# Shaping a minibinder for an RNA-binding S4 domain-containing protein

How can a small helical protein grip a surface that mixes charged side chains with exposed hydrophobic ones? Covering a nonpolar patch is usually favorable, but covering a charge strips away its water and calls for a polar partner. That is the problem posed by this site on an RNA-binding S4 domain-containing protein from Verrucomicrobiota.

Target sequence: MDGIRIDRWLWATRFYKTRSLATDACKRKLIRINNTPLKPSREIKVGEVIEIKRGPLKRTIKMTALLMKRVSATKAQECYEDLTPPDEYESAKREAKRPRPRPVGSSSKGRPSKKQRRDLEEFLFNEGSNS

Starting minibinder, 66 residues: SERLLRILPLLTEDRLDPVLAQMFDRMMARFRRENPGASEDEIAREEDRFDRFAGYMLREFYRAHQ

Computed backbone of the complex, before any changes:
């Protein structure tokens, strides 16, 4: 086999921590080739150039090796070449530093109560295990 | 967990991925602390357990926001 599903490769190369997160990213059209969204099952081959959007950062990555299983960060980085223009990293840093209200239910109907906000904070900062 | 299901309606779509990634990190860190001699296979099985949980949470998130 000379190709691999994009969602599996994204997981294997550690762009996403789980296969479900990688699959979801594809469904949200965050993963593209030539600005065309990829279905999670799209097989990619060595030499293809993939755009990966994560928040304000758009990375441009060239696949240099197939990778069927998740490996260390060092070995994963050997499977691709980062072609992202350096100014994309600087632009993303500027966007990440902008003061913005934290959106806790802010774009939906009904603002969360004080108790709901405490539950969310407790989950995000104090959850040690979810098993 | 019941707590997580209660907070899903409070999250926006752009916050879901960071939340699940943080949970993964915390759960795997706890697993490694509690199982310092875990084999690569045992670690992979625990990661697969979390992956199934993450898939469930994604499904519940979109159901809650229909």
């Amino acid at each position: 086999m000379d190709g691999i599903r994009i969602d599996r490769w994204l997981w294997a190369t550690r762009f996403y921590k789980t296969r479900s997160l990688a699959t979801d990213a594809c469904k949200r059209k965050l993963i593209r080739i030539n600005n065309t969204p990829l279905k999670p099952s799209r097989e990619i081959k060595v030499g293809e150039v993939i755009e990966i959007k994560r928040g304000p950062l758009k990375r441009t990555i060239k696949m240099t090796a197939l990778l069927m299983k998740r490996v260390s960060a060092t070995k994963a980085q050997e499977c691709y070449e980062d072609l992202t223009p350096p100014d994309e990293y600087e632009s993303a840093k500027r966007e990440a530093k902008r003061p913005r209200p934290r959106p806790v239910g802010s774009s939906s109907k009904g603002r969360p109560s004080k108790k709901q906000r405490r539950d969310l904070e407790e989950f995000l900062f104090n959850e040690g295990s979810n098993s | 967990s019941e707590r997580l299901l209660r907070i899903l309606p409070l999250l926006t779509e752009d916050r879901l991925d960071p939340v699940l990634a943080q949970m993964f990190d915390r759960m795997m860190a706890r697993f490694r602390r509690e199982n310092p001699g875990a084999s690569e296979d045992e670690i992979a099985r625990e990661e697969d357990r979390f992956d199934r949980f993450a898939g469930y949470m994604l499904r519940e998130f979109y159901r809650a926001h229909q």

All structures and binding effects here are computed, and none has been tested by experiment. Each design is built from and compared with the reference, the best design so far, beginning with the starting sequence. Mutations always belong to the binder, and target residues are identified as such.

## M27T

Q: What does M27T, a shorter, more polar side chain in helix 2, do?

A: It is predicted to be neutral, and the reference stays. Neither residue keeps a steady contact with the target, which probably explains the tolerance.

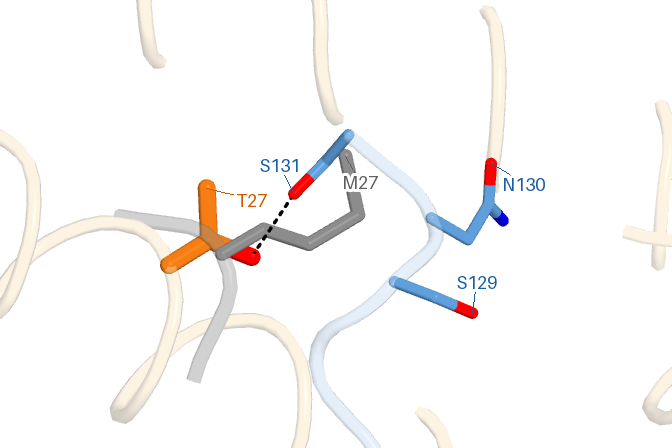
M27T near target S129, N130 and S131, with the old side chain gray, the new one orange and target residues blue. Only one of the repeated predictions is pictured each time, with dashes for its possible hydrogen bonds; a bond that most other predictions lack is treated as absent in the text.

## L10Y

Q: How does L10Y, an aromatic ring in helix 1, fare?

A: Predicted affinity increases, making this the reference. Leucine touches target Q116, while tyrosine also reaches target V104 and P112. The larger ring seems to bridge the target's helix and adjoining loop, outweighing a lost contact between binder R26 and target F125.

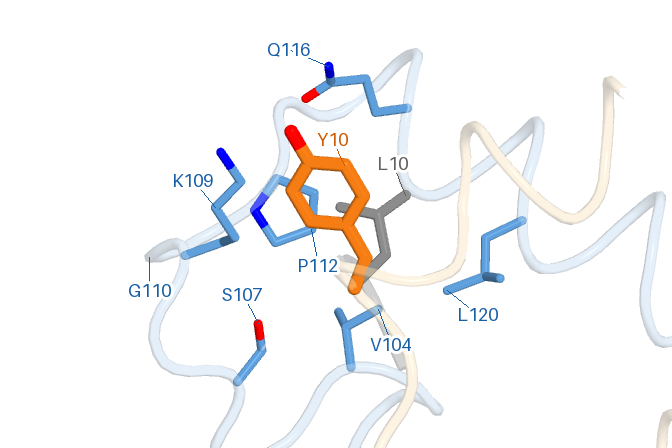
L10Y with target V104, P112 and Q116.

## P9V

Q: What follows when P9V replaces the neighboring proline?

A: A large predicted loss follows, so proline stays. It rests against target K109, and its backbone hydrogen-bonds to target S107. With valine, the binder has no reliable placement, perhaps because proline's constrained backbone sets up those loop contacts.

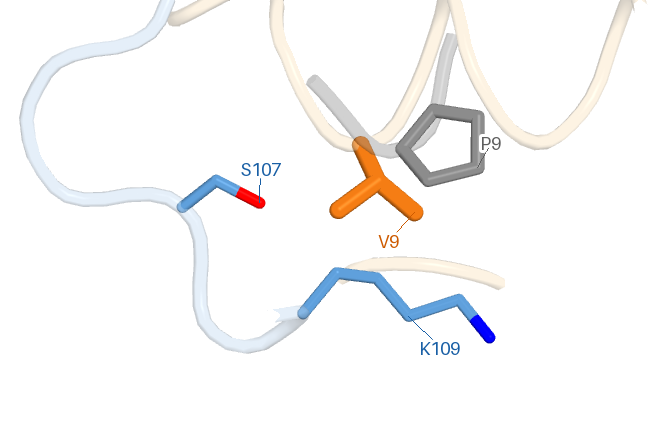
P9V laid onto the earlier pose, beside target S107 and K109.

## D25K

Q: What does reversing a helix 2 charge with D25K do?

A: It is predicted to impair binding severely and is dropped. Aspartate forms a salt bridge with target K17. Lysine would put two positive charges together, a likely reason that no convincing complex emerges.

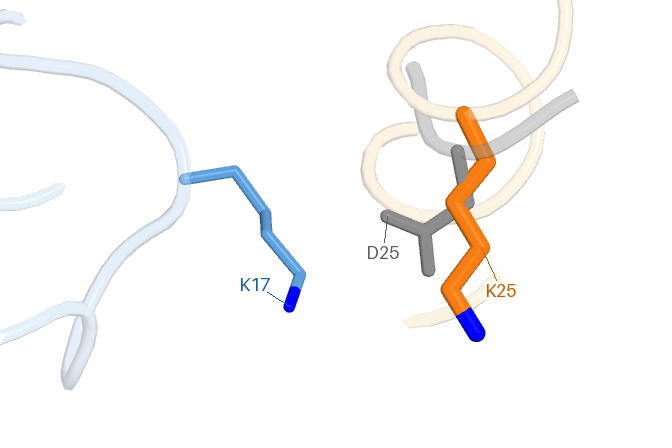
D25K with target K17.

## L11W and A21V

Q: How do two larger side chains fare, L11W in a loop and A21V in helix 2?

A: Predicted affinity decreases sharply, and neither is kept. Binder L11 lies against target L120 and L124, and binder A21 against target K17. The mutant's position is uncertain. Crowding is plausible, but either mutation could be responsible.

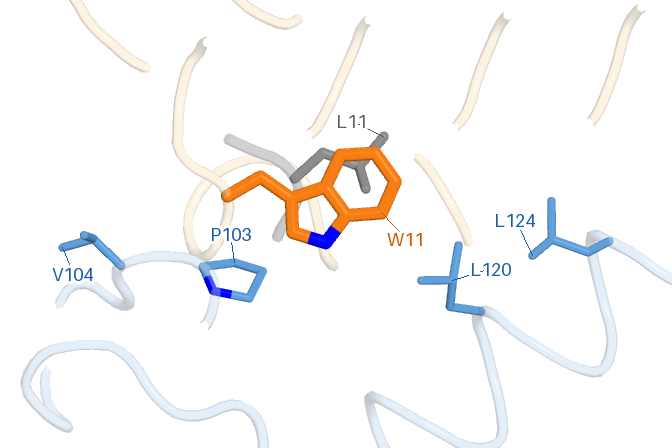
L11W with target P103, V104, L120 and L124.

## L58N

Q: What happens when L58N puts an amide in helix 3?

A: The mutation is predicted to be strongly deleterious, so leucine remains. It covers target S20 and D24, whereas the asparagine design finds no dependable fit. Even polar residues offer carbon atoms for packing, which leucine may exploit better.

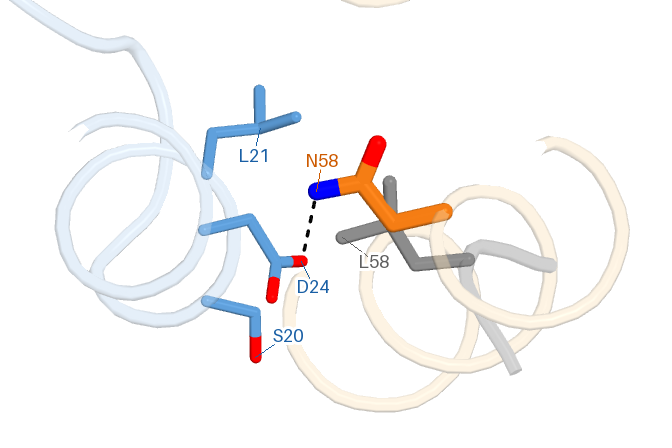
L58N with target S20, L21 and D24.

## L20W

Q: How does helix 2 respond to the larger hydrophobe of L20W?

A: The predicted loss is large, and the reference holds. Binder L20 meets target L21 in a leucine pair. Tryptophan leaves the binding mode unresolved, suggesting that its rigid rings do not fit this space.

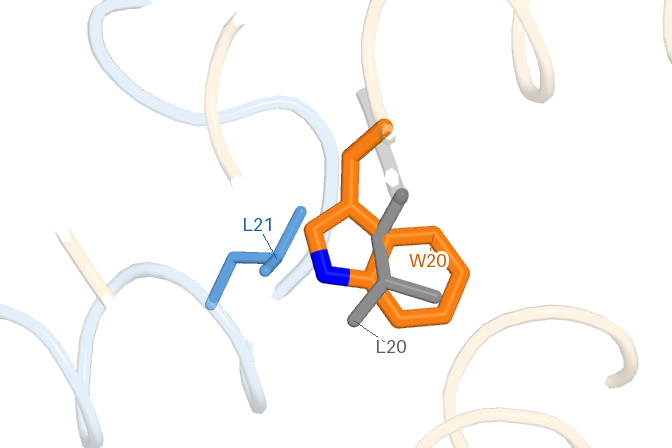
L20W laid onto the earlier pose, beside target L21.

## D17H and Q22R

Q: What comes of pairing D17H and Q22R in helix 2?

A: They are predicted to improve binding, and both enter the reference. Aspartate forms a salt bridge with target R28 but sits near the negative target D24. Histidine still touches target L21 and R28 and hydrogen-bonds to target D24, plausibly relieving repulsion. Binder position 22 only grazes the target before and after, though neither mutation is tested alone.

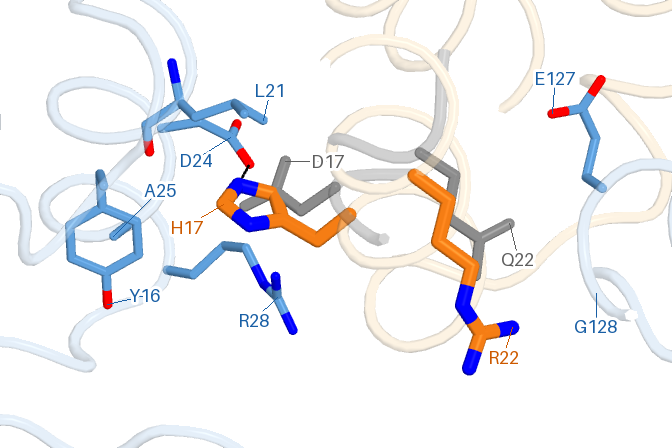
D17H and Q22R with target L21, D24, R28, E127 and G128.

## I7L

Q: What does moving a side-chain branch with I7L do in helix 1?

A: Predicted affinity is about unchanged, so isoleucine stays. Both isomers contact target D119, L120 and F123. Leucine adds target Q116, and binder Y10 gains target G110, without evident benefit.

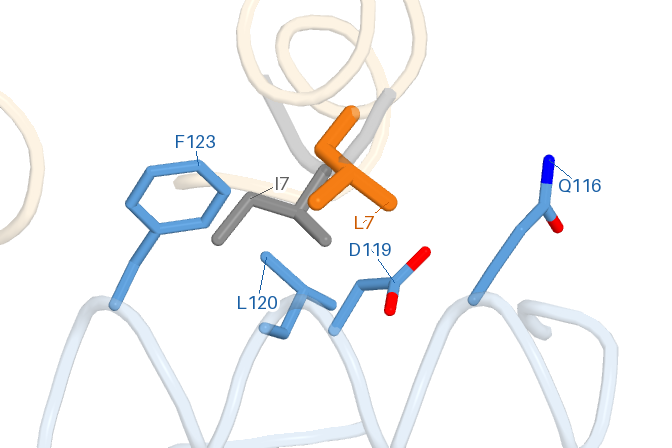
I7L with target Q116, D119, L120 and F123.

## E13D and R22N

Q: How does shortening two helix 2 side chains, with E13D and R22N, turn out?

A: The pair is predicted to be neutral and is not kept. Aspartate preserves the salt bridge to target R28. Where arginine only brushes the target, asparagine hydrogen-bonds to target N130 and the backbone of target N126. Binder I7 loses target D119, so gains and losses may cancel.

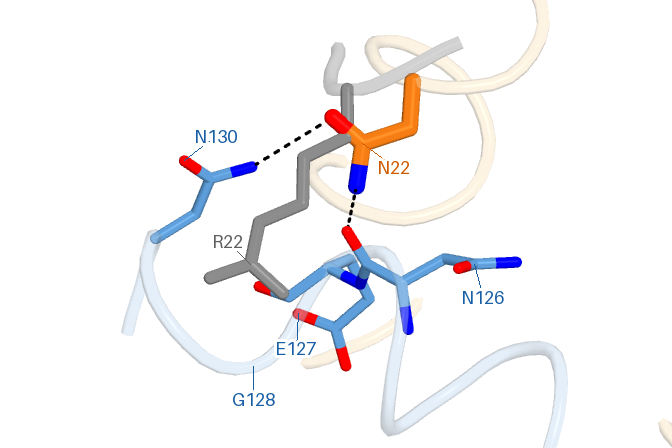
R22N with target N126, E127, G128 and N130.

## Y10F and M23I

Q: What results from Y10F in helix 1 together with M23I in helix 2?

A: Predicted affinity decreases, and both are dropped. Phenylalanine touches target R111, P112, Q116 and L120 but lacks tyrosine's hydrogen bond to target Q116. Isoleucine keeps methionine's contact with target F123, while binder R26 loses its hydrogen bond to the target N126 backbone. The missing bonds may matter, but the mutations' effects cannot be separated.

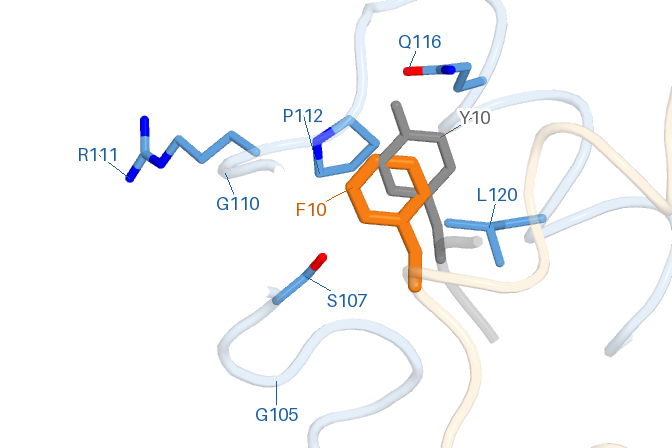
Y10F with target R111, P112, Q116 and L120.

## R15Q

Q: What does removing a positive charge from helix 2 with R15Q do?

A: It brings a predicted gain and joins the reference. Both side chains lean on target L124, so that contact does not explain the result. Binder R6 gains a backbone hydrogen bond to target Q116, and less positive charge may also suit the arginine-rich target.

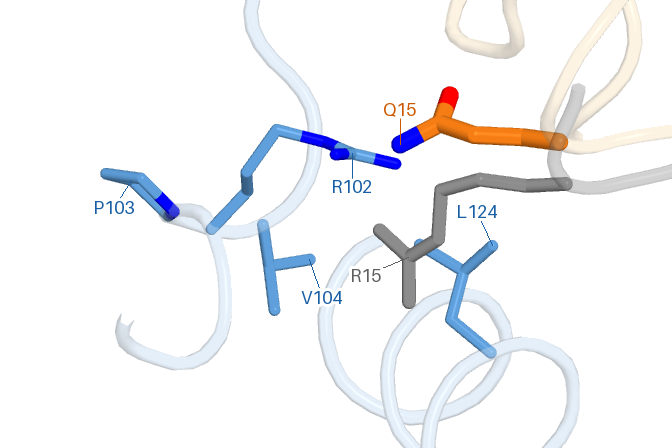
R15Q with target R102, P103, V104 and L124.

## I7L in the Q15 background

Q: How does I7L behave now that the binder carries Q15?

A: It is again predicted to be neutral, leaving the reference alone. Both residues touch target Q116, D119, L120 and F123, so either shape apparently serves, although binder R6 loses its backbone hydrogen bond.

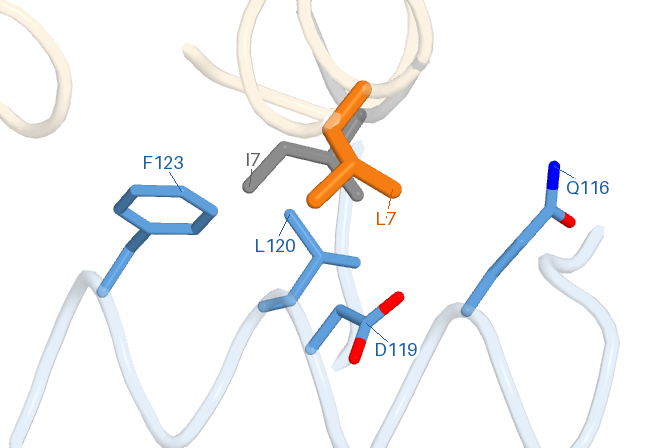
I7L beside target Q116, D119, L120 and F123.

## E13D

Q: What does E13D do by itself?

A: There is no clear predicted gain or loss, so glutamate stays. Aspartate still touches target R28, this time without the salt bridge, while binder Y10 gains a backbone-to-backbone hydrogen bond with target G105. The bridge may contribute little.

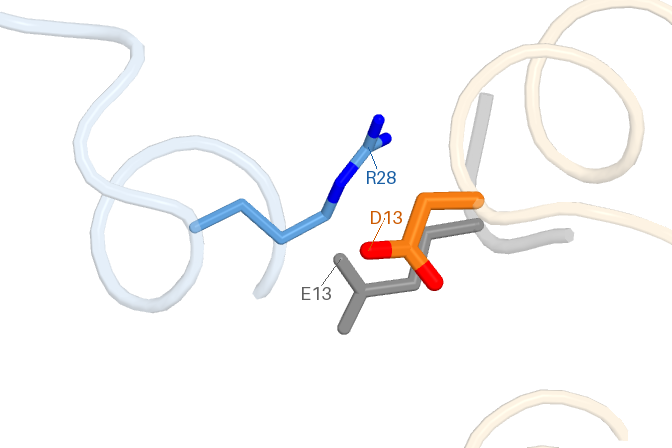
E13D with target R28.

## L20E

Q: What happens when L20E introduces an acid into helix 2?

A: Predicted affinity decreases steeply, and leucine is retained. The mutant cannot be placed with confidence. A carboxylate is costly to dehydrate and is probably a poor substitute for leucine against the nonpolar target L21.

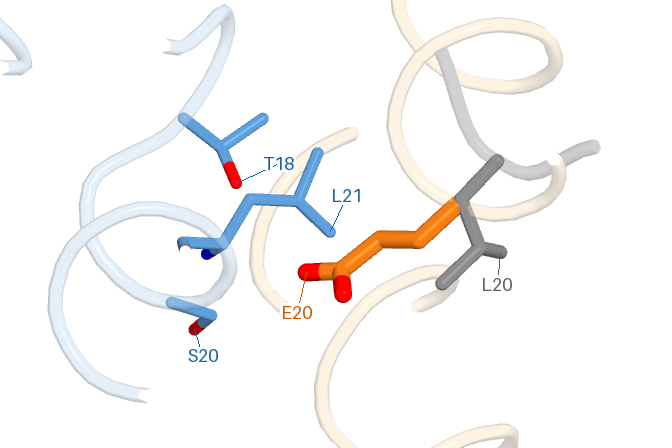
L20E laid onto the earlier pose, near target T18, S20 and L21.

## Y10E and E13D

Q: How does Y10E fare alongside E13D?

A: The pair is predicted to be strongly deleterious and is discarded. In the reference, tyrosine contacts target G105, R111, P112 and L120; glutamate reaches only target Q116. The binder shifts and, despite some new contacts, loses its R3 salt bridge to target D119 and its I7 contact with target F123. E13D is neutral alone and keeps the target R28 bridge here, so Y10E is the likelier cause.

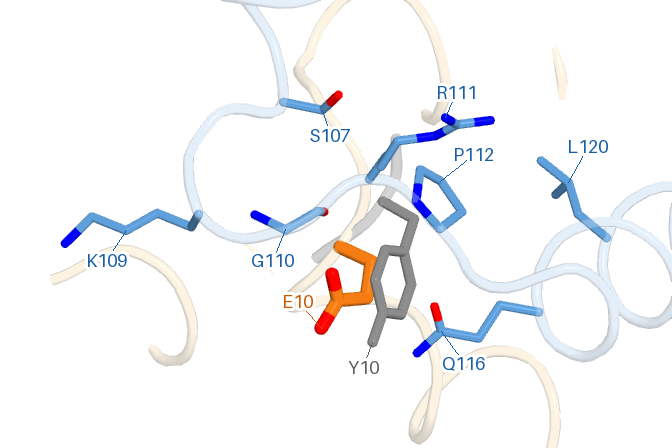
Y10E with target R111, P112, Q116 and L120.

## E13Q

Q: What does exchanging acid for amide with E13Q do?

A: Predicted affinity holds about level, and the reference stands. Glutamine stays against target R28 without a salt bridge, and binder H17 loses a hydrogen bond to that arginine. A charge at binder position 13 appears dispensable.

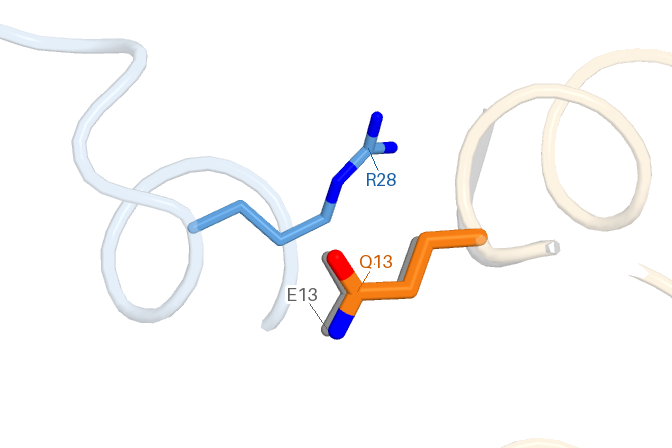
E13Q with target R28.

## D51E and A54E

Q: What follows from two helix 3 glutamates, D51E and A54E?

A: They are predicted to impair binding greatly, and neither carries forward. Binder D51 hydrogen-bonds to target T18 and S20 and to the backbone of target R19 and S20, while binder A54 just skims this patch. The mutant has no trustworthy bound arrangement. A longer acid could disrupt the network, or replacing alanine could crowd it.

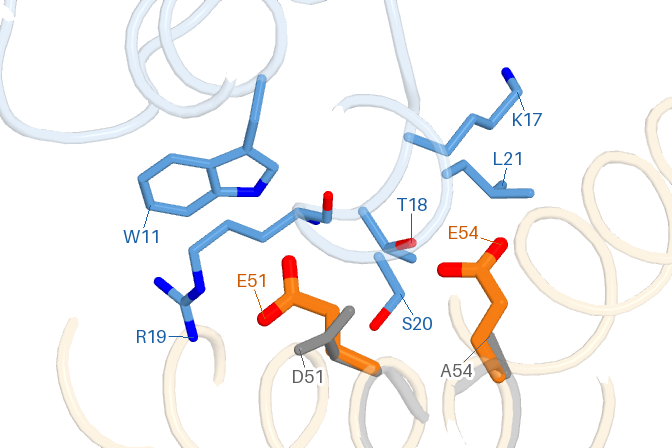
D51E and A54E laid onto the earlier pose, near target T18, R19 and S20.

## E13I and F61H

Q: What does E13I in helix 2 do together with F61H in helix 3?

A: The combination is predicted to be beneficial and becomes the reference. Isoleucine touches target R28 without glutamate's salt bridge, and histidine hydrogen-bonds to that arginine, whereas phenylalanine has no lasting contact. Binder L58 gains contacts with target L21 and R28, while binder D14 and H17 lose polar bonds to the arginine. This rearrangement may suit the arginine better, but neither mutation can take the credit alone.

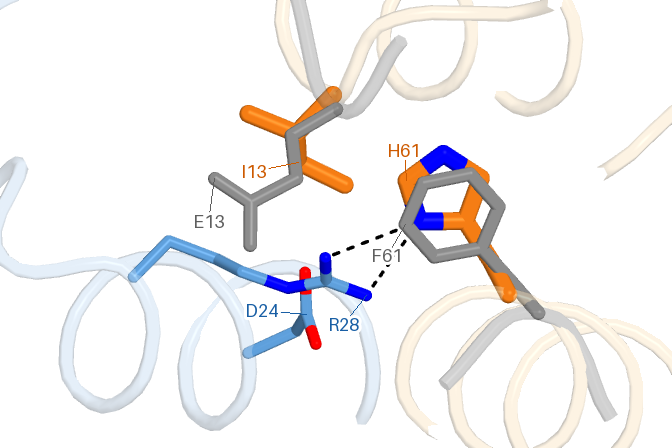
E13I and F61H with target D24 and R28.

## L10Y, E13I, R15Q, D17H, Q22R and F61H together

The best design in the series carries these six mutations, with a large predicted gain over the start and a confidently modeled interface.

Final sequence: SERLLRILPYLTIDQLHPVLARMFDRMMARFRRENPGASEDEIAREEDRFDRFAGYMLREHYRAHQ

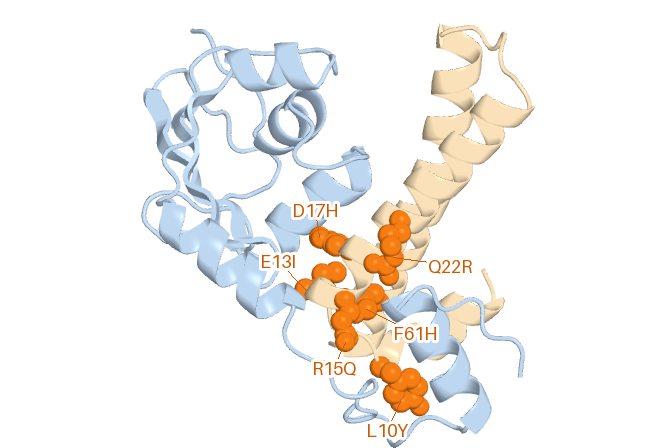
The final complex, with the target pale blue, the binder pale orange and side chains that differ from the start as orange spheres.

## What this target wants from a binder

Against target L120, F123 and L124, the predictions favor a hydrophobic face built from binder L4, I7, L11, V19 and M23, with leucine equally acceptable at position 7. Beside it, they favor proline at binder position 9, tyrosine at 10 to reach the loop around target P112, and glutamine over arginine at 15.

Along target K17 to R28, the favored binder has leucines at 20 and 58, D25 to pair with target K17, and D51 to hydrogen-bond with target T18 and S20. Histidines at binder positions 17 and 61 offer polar partners to target D24 and R28, although each is supported only as part of a double mutation. Binder positions 13, 22 and 27 appear tolerant.

The predictions disfavor valine at binder position 9, an acid at 10, tryptophan or an acid at 20, a positive charge at 25 and a small amide at 58. They also argue against enlarging binder positions 11 and 21 together, or placing glutamates at both 51 and 54.